# Designing a minibinder against Streptomyces chorismate mutase

The target is chorismate mutase from Streptomyces, an enzyme that converts chorismate to prephenate. The site is a helical surface and an adjoining loop, where nonpolar side chains lie among charged ones.

Target sequence: MTTTTRTRTTDDAGENGPTAARPAPGNPEVAAGRAEIDALDERIVALVRERIEVSVRVQQEKIAAGGGRVDLAREMQVLDRYRGHLGRPGTELGMVLLKLSRGRD

Starting binder, 72 residues: SNLTPKEQMEQYGKDFVDAINQDKPLAVVEAAERLKSSAANDRPEGVTEDQAEIVLLVVDSQLEGYRKRKAQ

This is the structural model for those sequences.
């Protein structure tokens, strides 16, 4: 059938999903919103990587200046900040960020 | 002692940090236990439940890091 030549694989573009011949796309506003979330997620990852780099540098400078490796008050301040902005899940996010800055977890 | 319960808990925190920085494993465990017991079992007046939870989380995280560094 002529339309069958448009099965999902013979025409490269124009289909949103892999599973249907010409599916109605999902809600276009949802698709656009997910693209915005994906872009935000890329920015979040970049900021996390930058935070790790800064944290490592600060720790090395602190050790070089004769300070201790551990700063409990600083870590509590970080967690309190994240909890204040994002609630209990924010505390969990802050813990992950601190662990990433120490290396493996 | 003249320390309030909250000030004593703060001192346990300093003891914990000092023990880690001086690499005194038994002192690390002892200070961690005192700090966690204060936060979990005998929460001082002026320390909120949220603050106590943060203390417990941070102490456990720091103990894990310390043990990993020791084990290499």
């Amino acid at each position: 059938m002529t339309t069958t030549t448009r099965t999902r694989t013979t025409d490269d573009a124009g289909e949103n999903g892999p599973t249907a011949a010409r599916p109605a796309p999902g809600n276009p506003e949802v698709a656009a919103g997910r693209a915005e979330i994906d872009a935000l997620d890329e920015r979040i990852v970049a900021l996390v990587r930058e935070r790790i780099e800064v944290s490592v540098r600060v720790q090395q400078e602190k050790i070089a200046a004769g300070g201790g490796r551990v700063d409990l008050a600083r870590e509590m301040q970080v967690l309190d900040r994240y909890r204040g902005h994002l609630g209990r899940p924010g505390t969990e996010l802050g813990m992950v960020l601190l662990k990433l800055s120490r290396g493996r977890d | 002692s003249n320390l309030t319960p909250k000030e004593q808990m703060e001192q346990y925190g300093k003891d914990f940090v000092d023990a880690i920085n001086q690499d005194k494993p038994l002192a690390v465990v002892e200070a961690a236990e005192r700090l966690k017991s204060s936060a979990a079992n005998d929460r001082p007046e002026g320390v909120t439940e949220d603050q106590a939870e943060i203390v417990l989380l941070v102490v456990d995280s720091q103990l894990e890091g310390y043990r990993k560094r020791k084990a290499q």

All complexes here are modelled, so both structures and binding outcomes are predictions rather than measurements.

Initially, binder helix 1 lies against target Gly68, Arg69, Val70 and Leu72. Helix 3 covers target Met76 and Leu79 and reaches target Arg83, Arg88 and Arg102. Each variant mutates the incumbent, the best binder so far, and replaces it only by outperforming it.

## Variant 1

What does Q51E, in helix 3, do to the starting design?

Result: Computed binding is essentially unchanged. Neither Gln51 nor Glu51 holds a steady target contact, so the added charge apparently has little to act on.

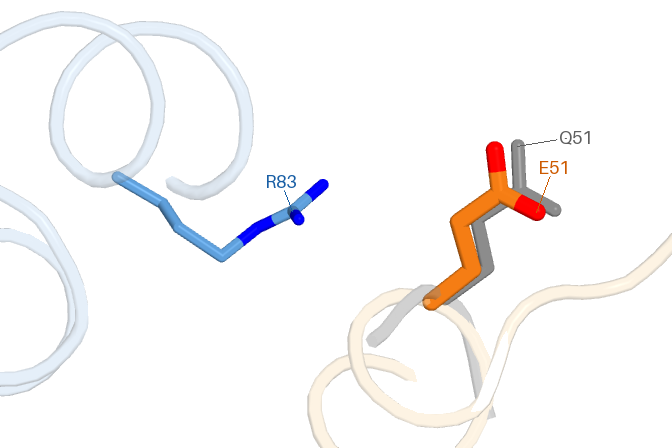
Q51E near target Arg83, with the old side chain gray, the new one orange and target residues blue. These views use one predicted model apiece and draw its polar contacts as dashes; some don't hold up in repeat predictions, and the text doesn't count them.

## Variant 2

How does F16I+V55N, in helices 1 and 3, fare?

Result: The predicted loss is large. Phe16 rests on target Leu72 and Val55 on target Met76, whereas the variant cannot be placed reliably. Shrinking one nonpolar group and making the other polar may weaken both contacts, but their effects are not separated.

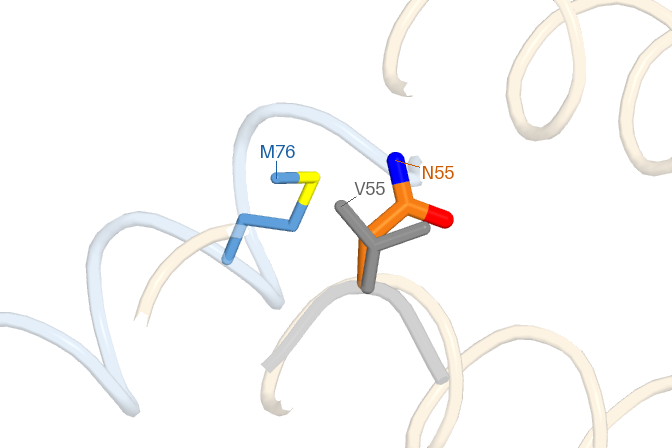
V55N beside target Met76.

## Variant 3

What follows from Q62W+G65E, both in helix 3?

Result: The variant outperforms in silico and becomes the incumbent. Gln62 touches target Val70 and hydrogen-bonds to target Glu75. Trp62 keeps both interactions and also packs against target Arg69, Glu75 and Arg102, as suits a broad ring with an NH donor.

Position 65 has no steady contact before or after. Binder Ser61 gains target Met95, while binder Val58 loses target Leu72. The ring is a plausible cause, though neither mutation is tested alone.

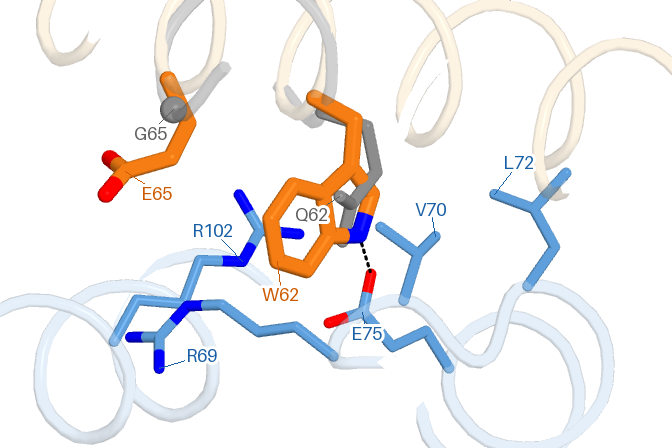
Q62W+G65E with target Arg69, Val70, Leu72, Glu75 and Arg102.

## Variant 4

How does helix 3 respond to V58N?

Result: Computed binding goes down sharply. Val58 packs against target Glu75, but with Asn58 no dependable complex emerges. A polar amide probably suits this largely nonpolar neighborhood poorly.

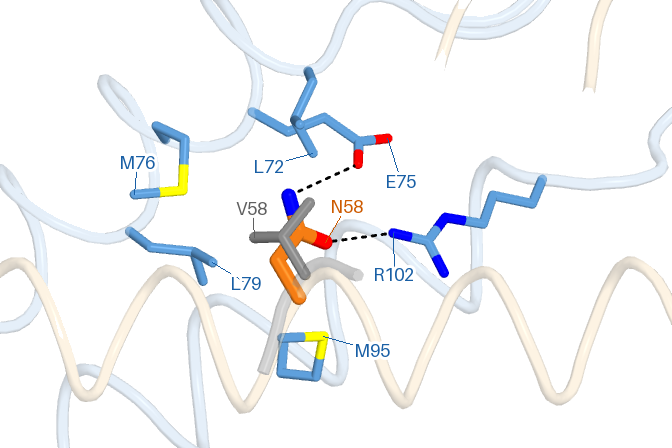
V58N among target Leu72, Glu75, Met76 and Leu79.

## Variant 5

What does G13N+I20T+E65D, spanning helices 1 and 3, change?

Result: It is inferior by the score. Asn13 packs on target Leu72, which Gly13 only grazes, and Asp65 forms a new salt bridge with target Arg69. However, Thr20 retains little of Ile20's contact with target Val70, and binder Val17 leaves target Leu72. The lost nonpolar packing may outweigh the additions.

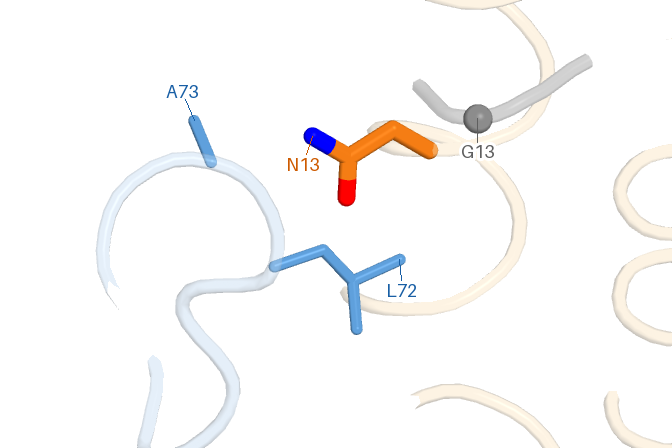
G13N near target Leu72 and Ala73.

## Variant 6

Where does K36I+Q51E+V55R, in helices 2 and 3, rank?

Result: Predicted affinity increases, making this the incumbent. Arg55 lies against target Met76 as Val55 did, presumably using its long hydrocarbon stem. Glu51 now brushes that methionine, and position 36 stays off the target.

Binder Val58 gains target Leu72, Met76 and Leu79, while binder Phe16 and Val17 lose target Leu72. Helix 3 may be better seated, but no single mutation can be credited.

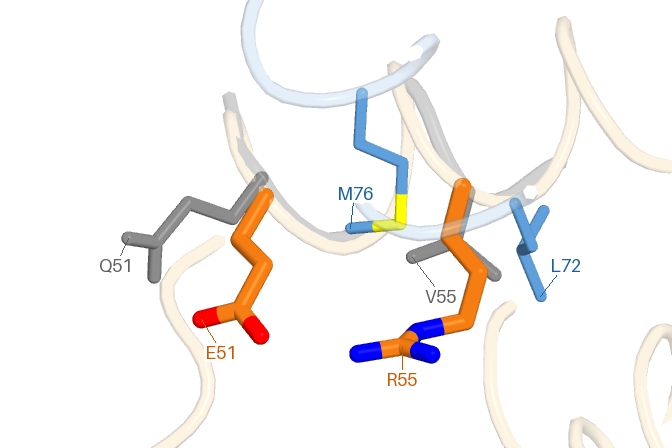
V55R+Q51E with target Leu72 and Met76.

## Variant 7

What happens with V59L, in helix 3?

Result: The variant badly underperforms in silico. Val59 packs against target Leu72, while Leu59 has no lasting contact. Both are nonpolar, so the position seems sensitive to size and branching.

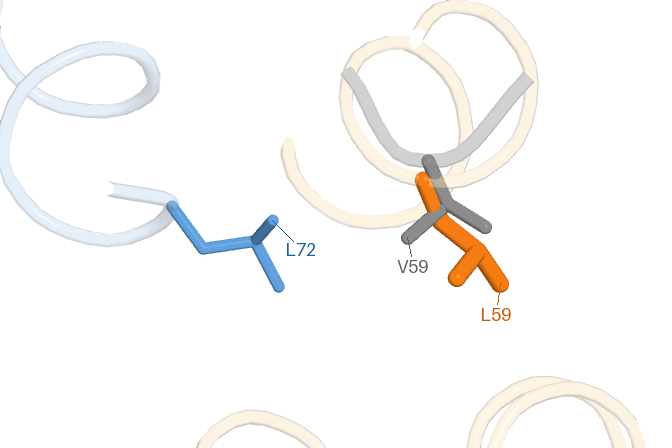
V59L beside target Leu72.

## Variant 8

How does R55Q, in helix 3, compare?

Result: Predicted affinity decreases. Gln55 still lies on target Met76, and binder Trp62 gains target Arg69. The contacts do not explain the decline, though arginine's length or charge may matter.

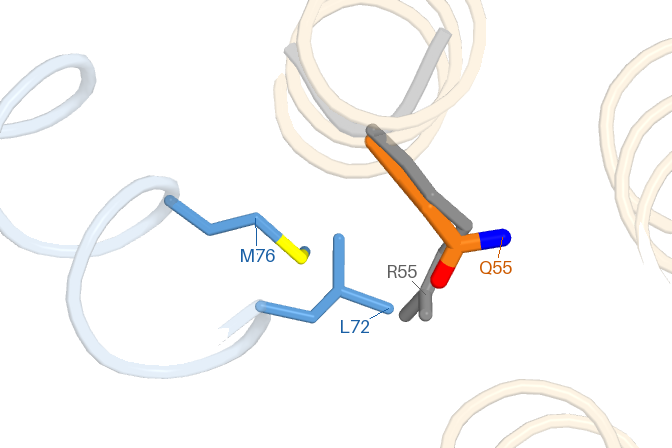
R55Q with target Leu72 and Met76.

## Variant 9

What does R55F do at the same position?

Result: Computed binding goes down. Phe55 keeps the packing on target Met76, and binder Val17 regains target Leu72. Aromatic rings often pair well with methionine, yet touching it is apparently not all that arginine supplies.

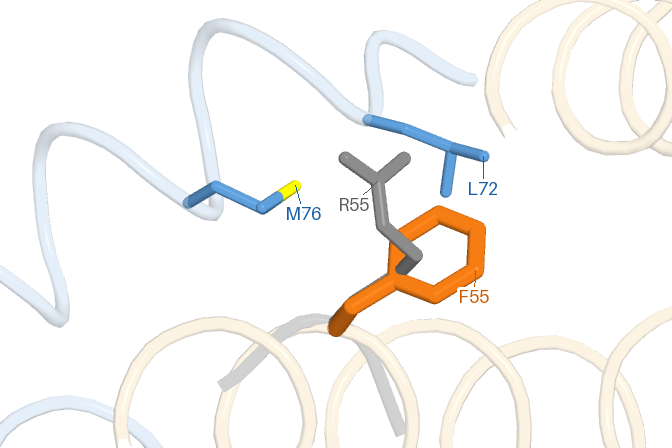
R55F with target Leu72 and Met76.

## Variant 10

What is the effect of I54L+W62M, both in helix 3?

Result: There is a large predicted loss. Leu54 keeps target Leu79 and Asp80 but trades target Met76 for Arg83. Met62 touches only target Glu75, giving up Trp62's hydrogen bond and its packing on target Val70 and Arg102. Binder Ser61 loses target Met95, and a new salt bridge from binder Glu65 to target Arg102 does not compensate.

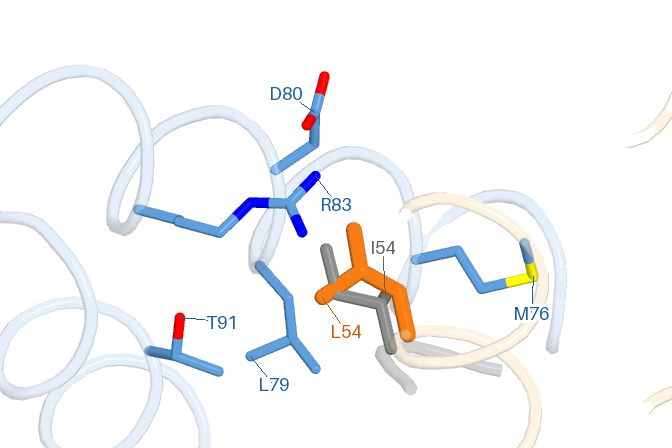
I54L with target Met76, Leu79, Asp80 and Arg83.

## Variant 11

How does N41D, in helix 2, fare?

Result: It is about level by the score, and the incumbent stays. Neither Asn41 nor Asp41 engages the target.

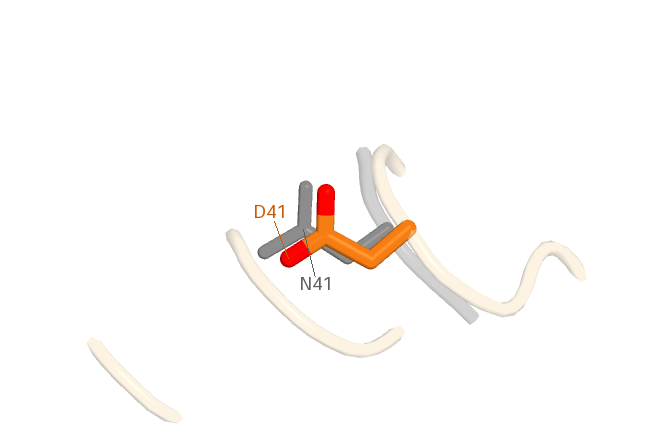
N41D, with no target residue close enough to draw.

## Variant 12

What comes of V17D+R55N+S61D, in helices 1 and 3?

Result: The variant underperforms in silico. Ser61 hydrogen-bonds to target Arg102, whereas Asp61 forms salt bridges with target Lys99 and Arg102. Asp17 keeps Val17's contact with target Val70 and bonds to the backbone of target Leu72, but sits near the like-charged target Asp71.

Asn55 stays on target Met76, which binder Val58 loses. Repulsion or the removal of Arg55 could offset the new bridges.

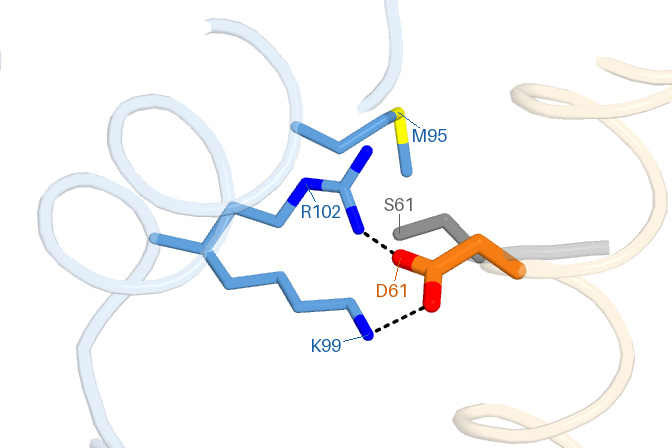
S61D with target Met95, Lys99 and Arg102.

## Variant 13

Where does N21F+E64D+E65D, in helices 1 and 3, rank?

Result: It is inferior by the score. Phe21 packs on target Arg69 and Val70 but cannot make Asn21's hydrogen bond to the target Arg69 backbone. Asp64 loses a faint touch on target Lys99, and Asp65 turns a marginal contact with target Arg102 into a salt bridge.

Binder Ile20 and Val58 lose packing while Phe16 and Val17 gain some, so the cause is unresolved.

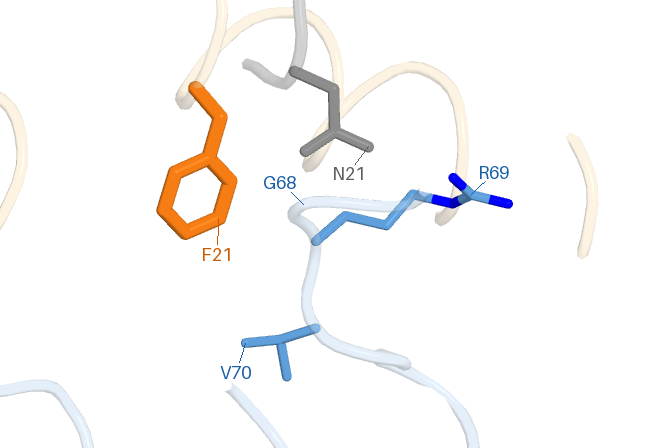
N21F beside target Gly68, Arg69 and Val70.

## Variant 14

What does R55N+R69F do in helix 3?

Result: Predicted affinity decreases steeply. Asn55 remains on target Met76. Binder Arg69 lies near the target's own Arg69 but hydrogen-bonds to the backbone of target Arg102, and Phe69 makes no steady contact. Relieving the like-charge pairing seems not to repay the loss of both binder arginines.

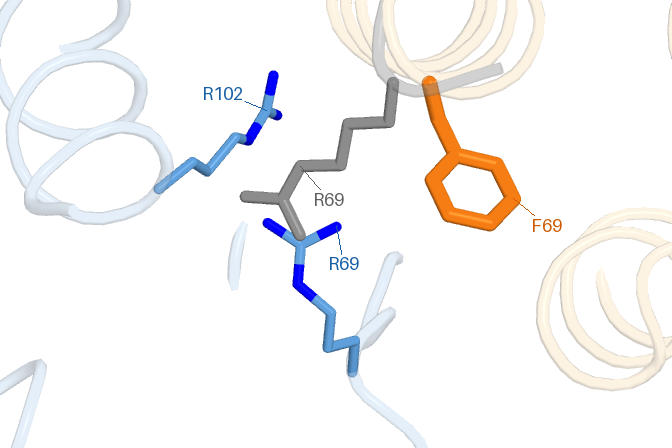
Binder R69F with target Arg69 and Arg102.

## Variant 15

How does N21Y+W62N, in helices 1 and 3, compare?

Result: Computed binding goes down. Tyr21 rests on target Gly68 without Asn21's bond to the target backbone. Asn62 keeps target Val70 and the hydrogen bond to target Glu75, but lacks tryptophan's wider packing, and binder Ser61 loses target Met95. Either mutation could be responsible.

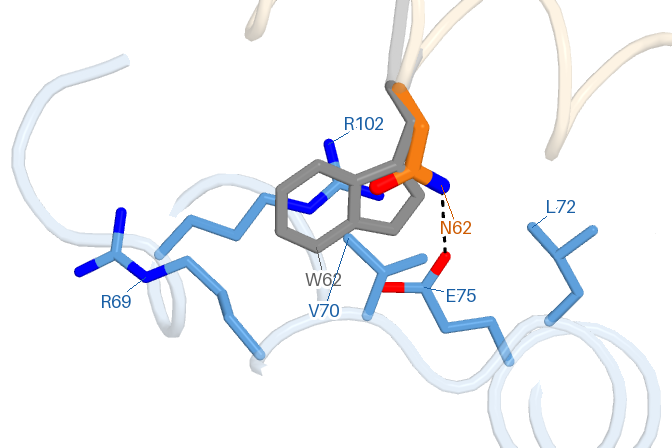
W62N with target Arg69, Val70, Glu75 and Arg102.

## Variant 16

What follows from V59W+E65G, both in helix 3?

Result: The variant is far inferior by the score. Val59 sits on target Leu72 and Glu65 skims target Arg102 and Gly103, but the variant's placement is uncertain. Tryptophan may be too bulky, consistent with V59L, and glycine may loosen the helix.

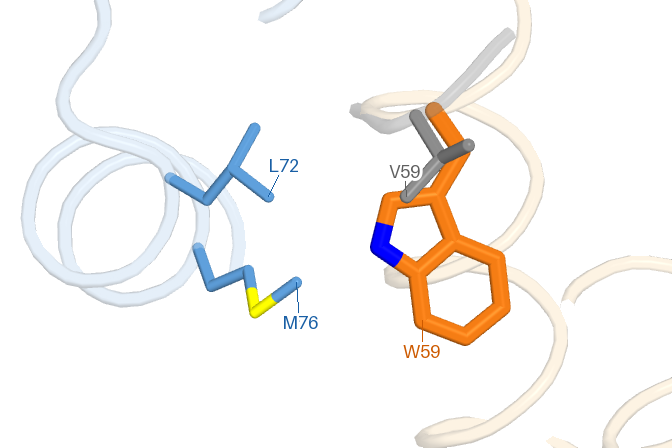
V59W near target Leu72 and Met76.

## Variant 17

What is the effect of N21G+E51I, in helices 1 and 3?

Result: There is a predicted loss. Gly21 gives up the hydrogen bond to the target Arg69 backbone, while Ile51, like Glu51, only grazes target Met76. Binder Phe16 and Val17 regain target Leu72 without rescuing the variant. Every replacement of Asn21 accompanies a decline, suggesting its amide matters, although none is tested alone.

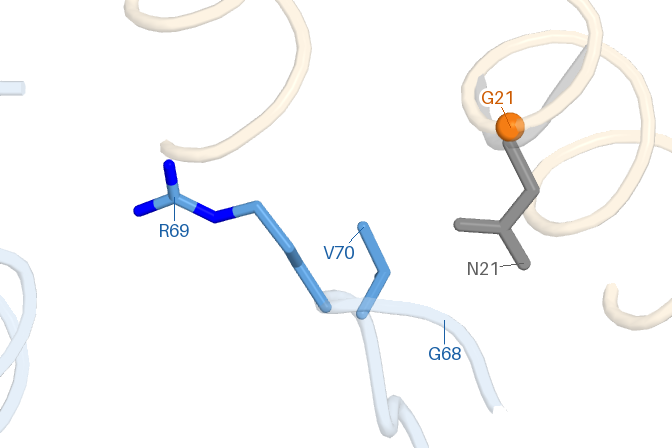
N21G beside target Gly68, Arg69 and Val70.

## Variant 18

What does I54L do by itself in helix 3?

Result: Predicted affinity holds roughly steady, and the incumbent stays. Leu54 keeps target Leu79 and Asp80 and loses target Met76, while binder Phe16 and Val17 regain target Leu72. This tolerance points to W62M as the main cause of variant 10's decline.

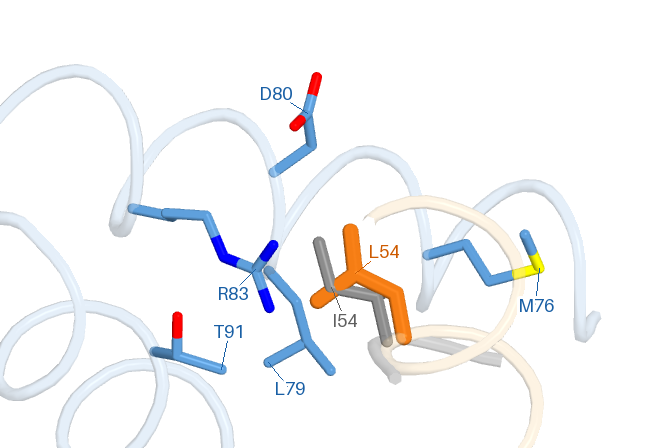
I54L with target Met76, Leu79, Asp80 and Arg83.

## Variant 19

How does E33W, in helix 2, fare?

Result: It brings a predicted gain and becomes the incumbent. Neither Glu33 nor Trp33 holds a target contact. Binder Val17 regains target Leu72, and binder Asn21 adds a hydrogen bond to the target Val70 backbone. Any effect seems indirect, and since similar contacts appear in losing variants, they do not fully explain it.

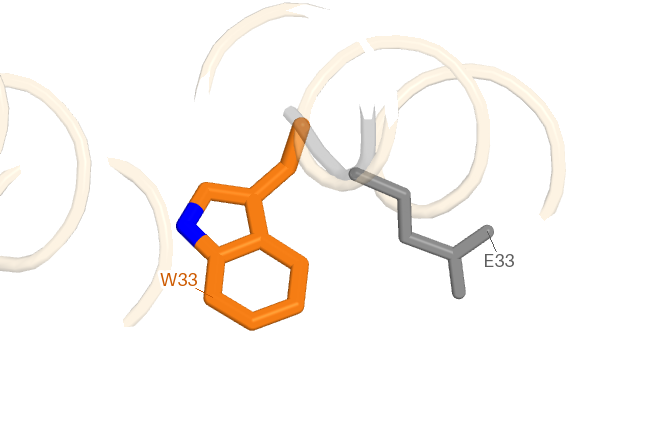
E33W, with no target residue close enough to draw.

## The overall best design

Variant 19 carries E33W+K36I+Q51E+V55R+Q62W+G65E. It far outperforms the starting design in silico, and its interface is modelled with confidence.

Final binder: SNLTPKEQMEQYGKDFVDAINQDKPLAVVEAAWRLISSAANDRPEGVTEDEAEIRLLVVDSWLEEYRKRKAQ

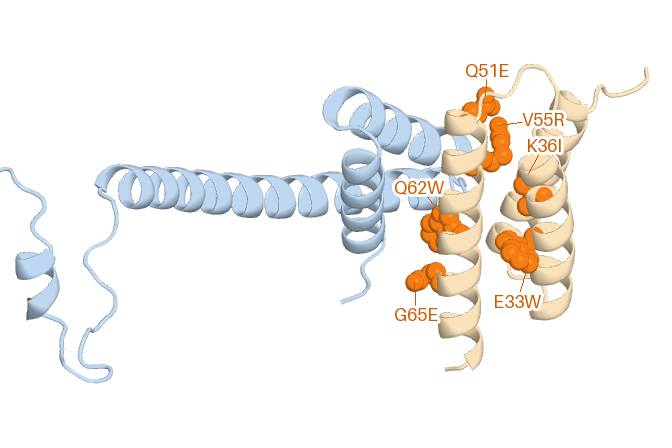
The final complex, with the target pale blue, the binder pale orange and side chains that differ from the start as orange spheres.

## What this target wants from a binder

The predictions favor compact nonpolar residues at the center of helix 3: Val58 against target Leu72, Glu75, Met76 and Leu79, and Val59 against target Leu72. Position 54 accepts isoleucine or leucine. Arginine is preferred to glutamine or phenylalanine at 55, over target Met76. At 62, the best designs have tryptophan, which covers target Val70 and Arg102 while hydrogen-bonding to target Glu75.

In helix 1, the models favor nonpolar Val17 and Ile20 on target Val70, with Asn21 bonding to the loop backbone. Binder Asp50, Glu53 and Ser61 pair with target Arg83, Arg88 and Arg102, respectively, though none is tested alone. Away from the interface, Trp33 helps for unclear reasons.

The predictions argue against a polar amide at 58, larger residues at 59, and combinations that remove binder Asn21, Trp62 or Arg69. They also caution against trading packing for charge pairs, since every variant here that adds a salt bridge underperforms in silico.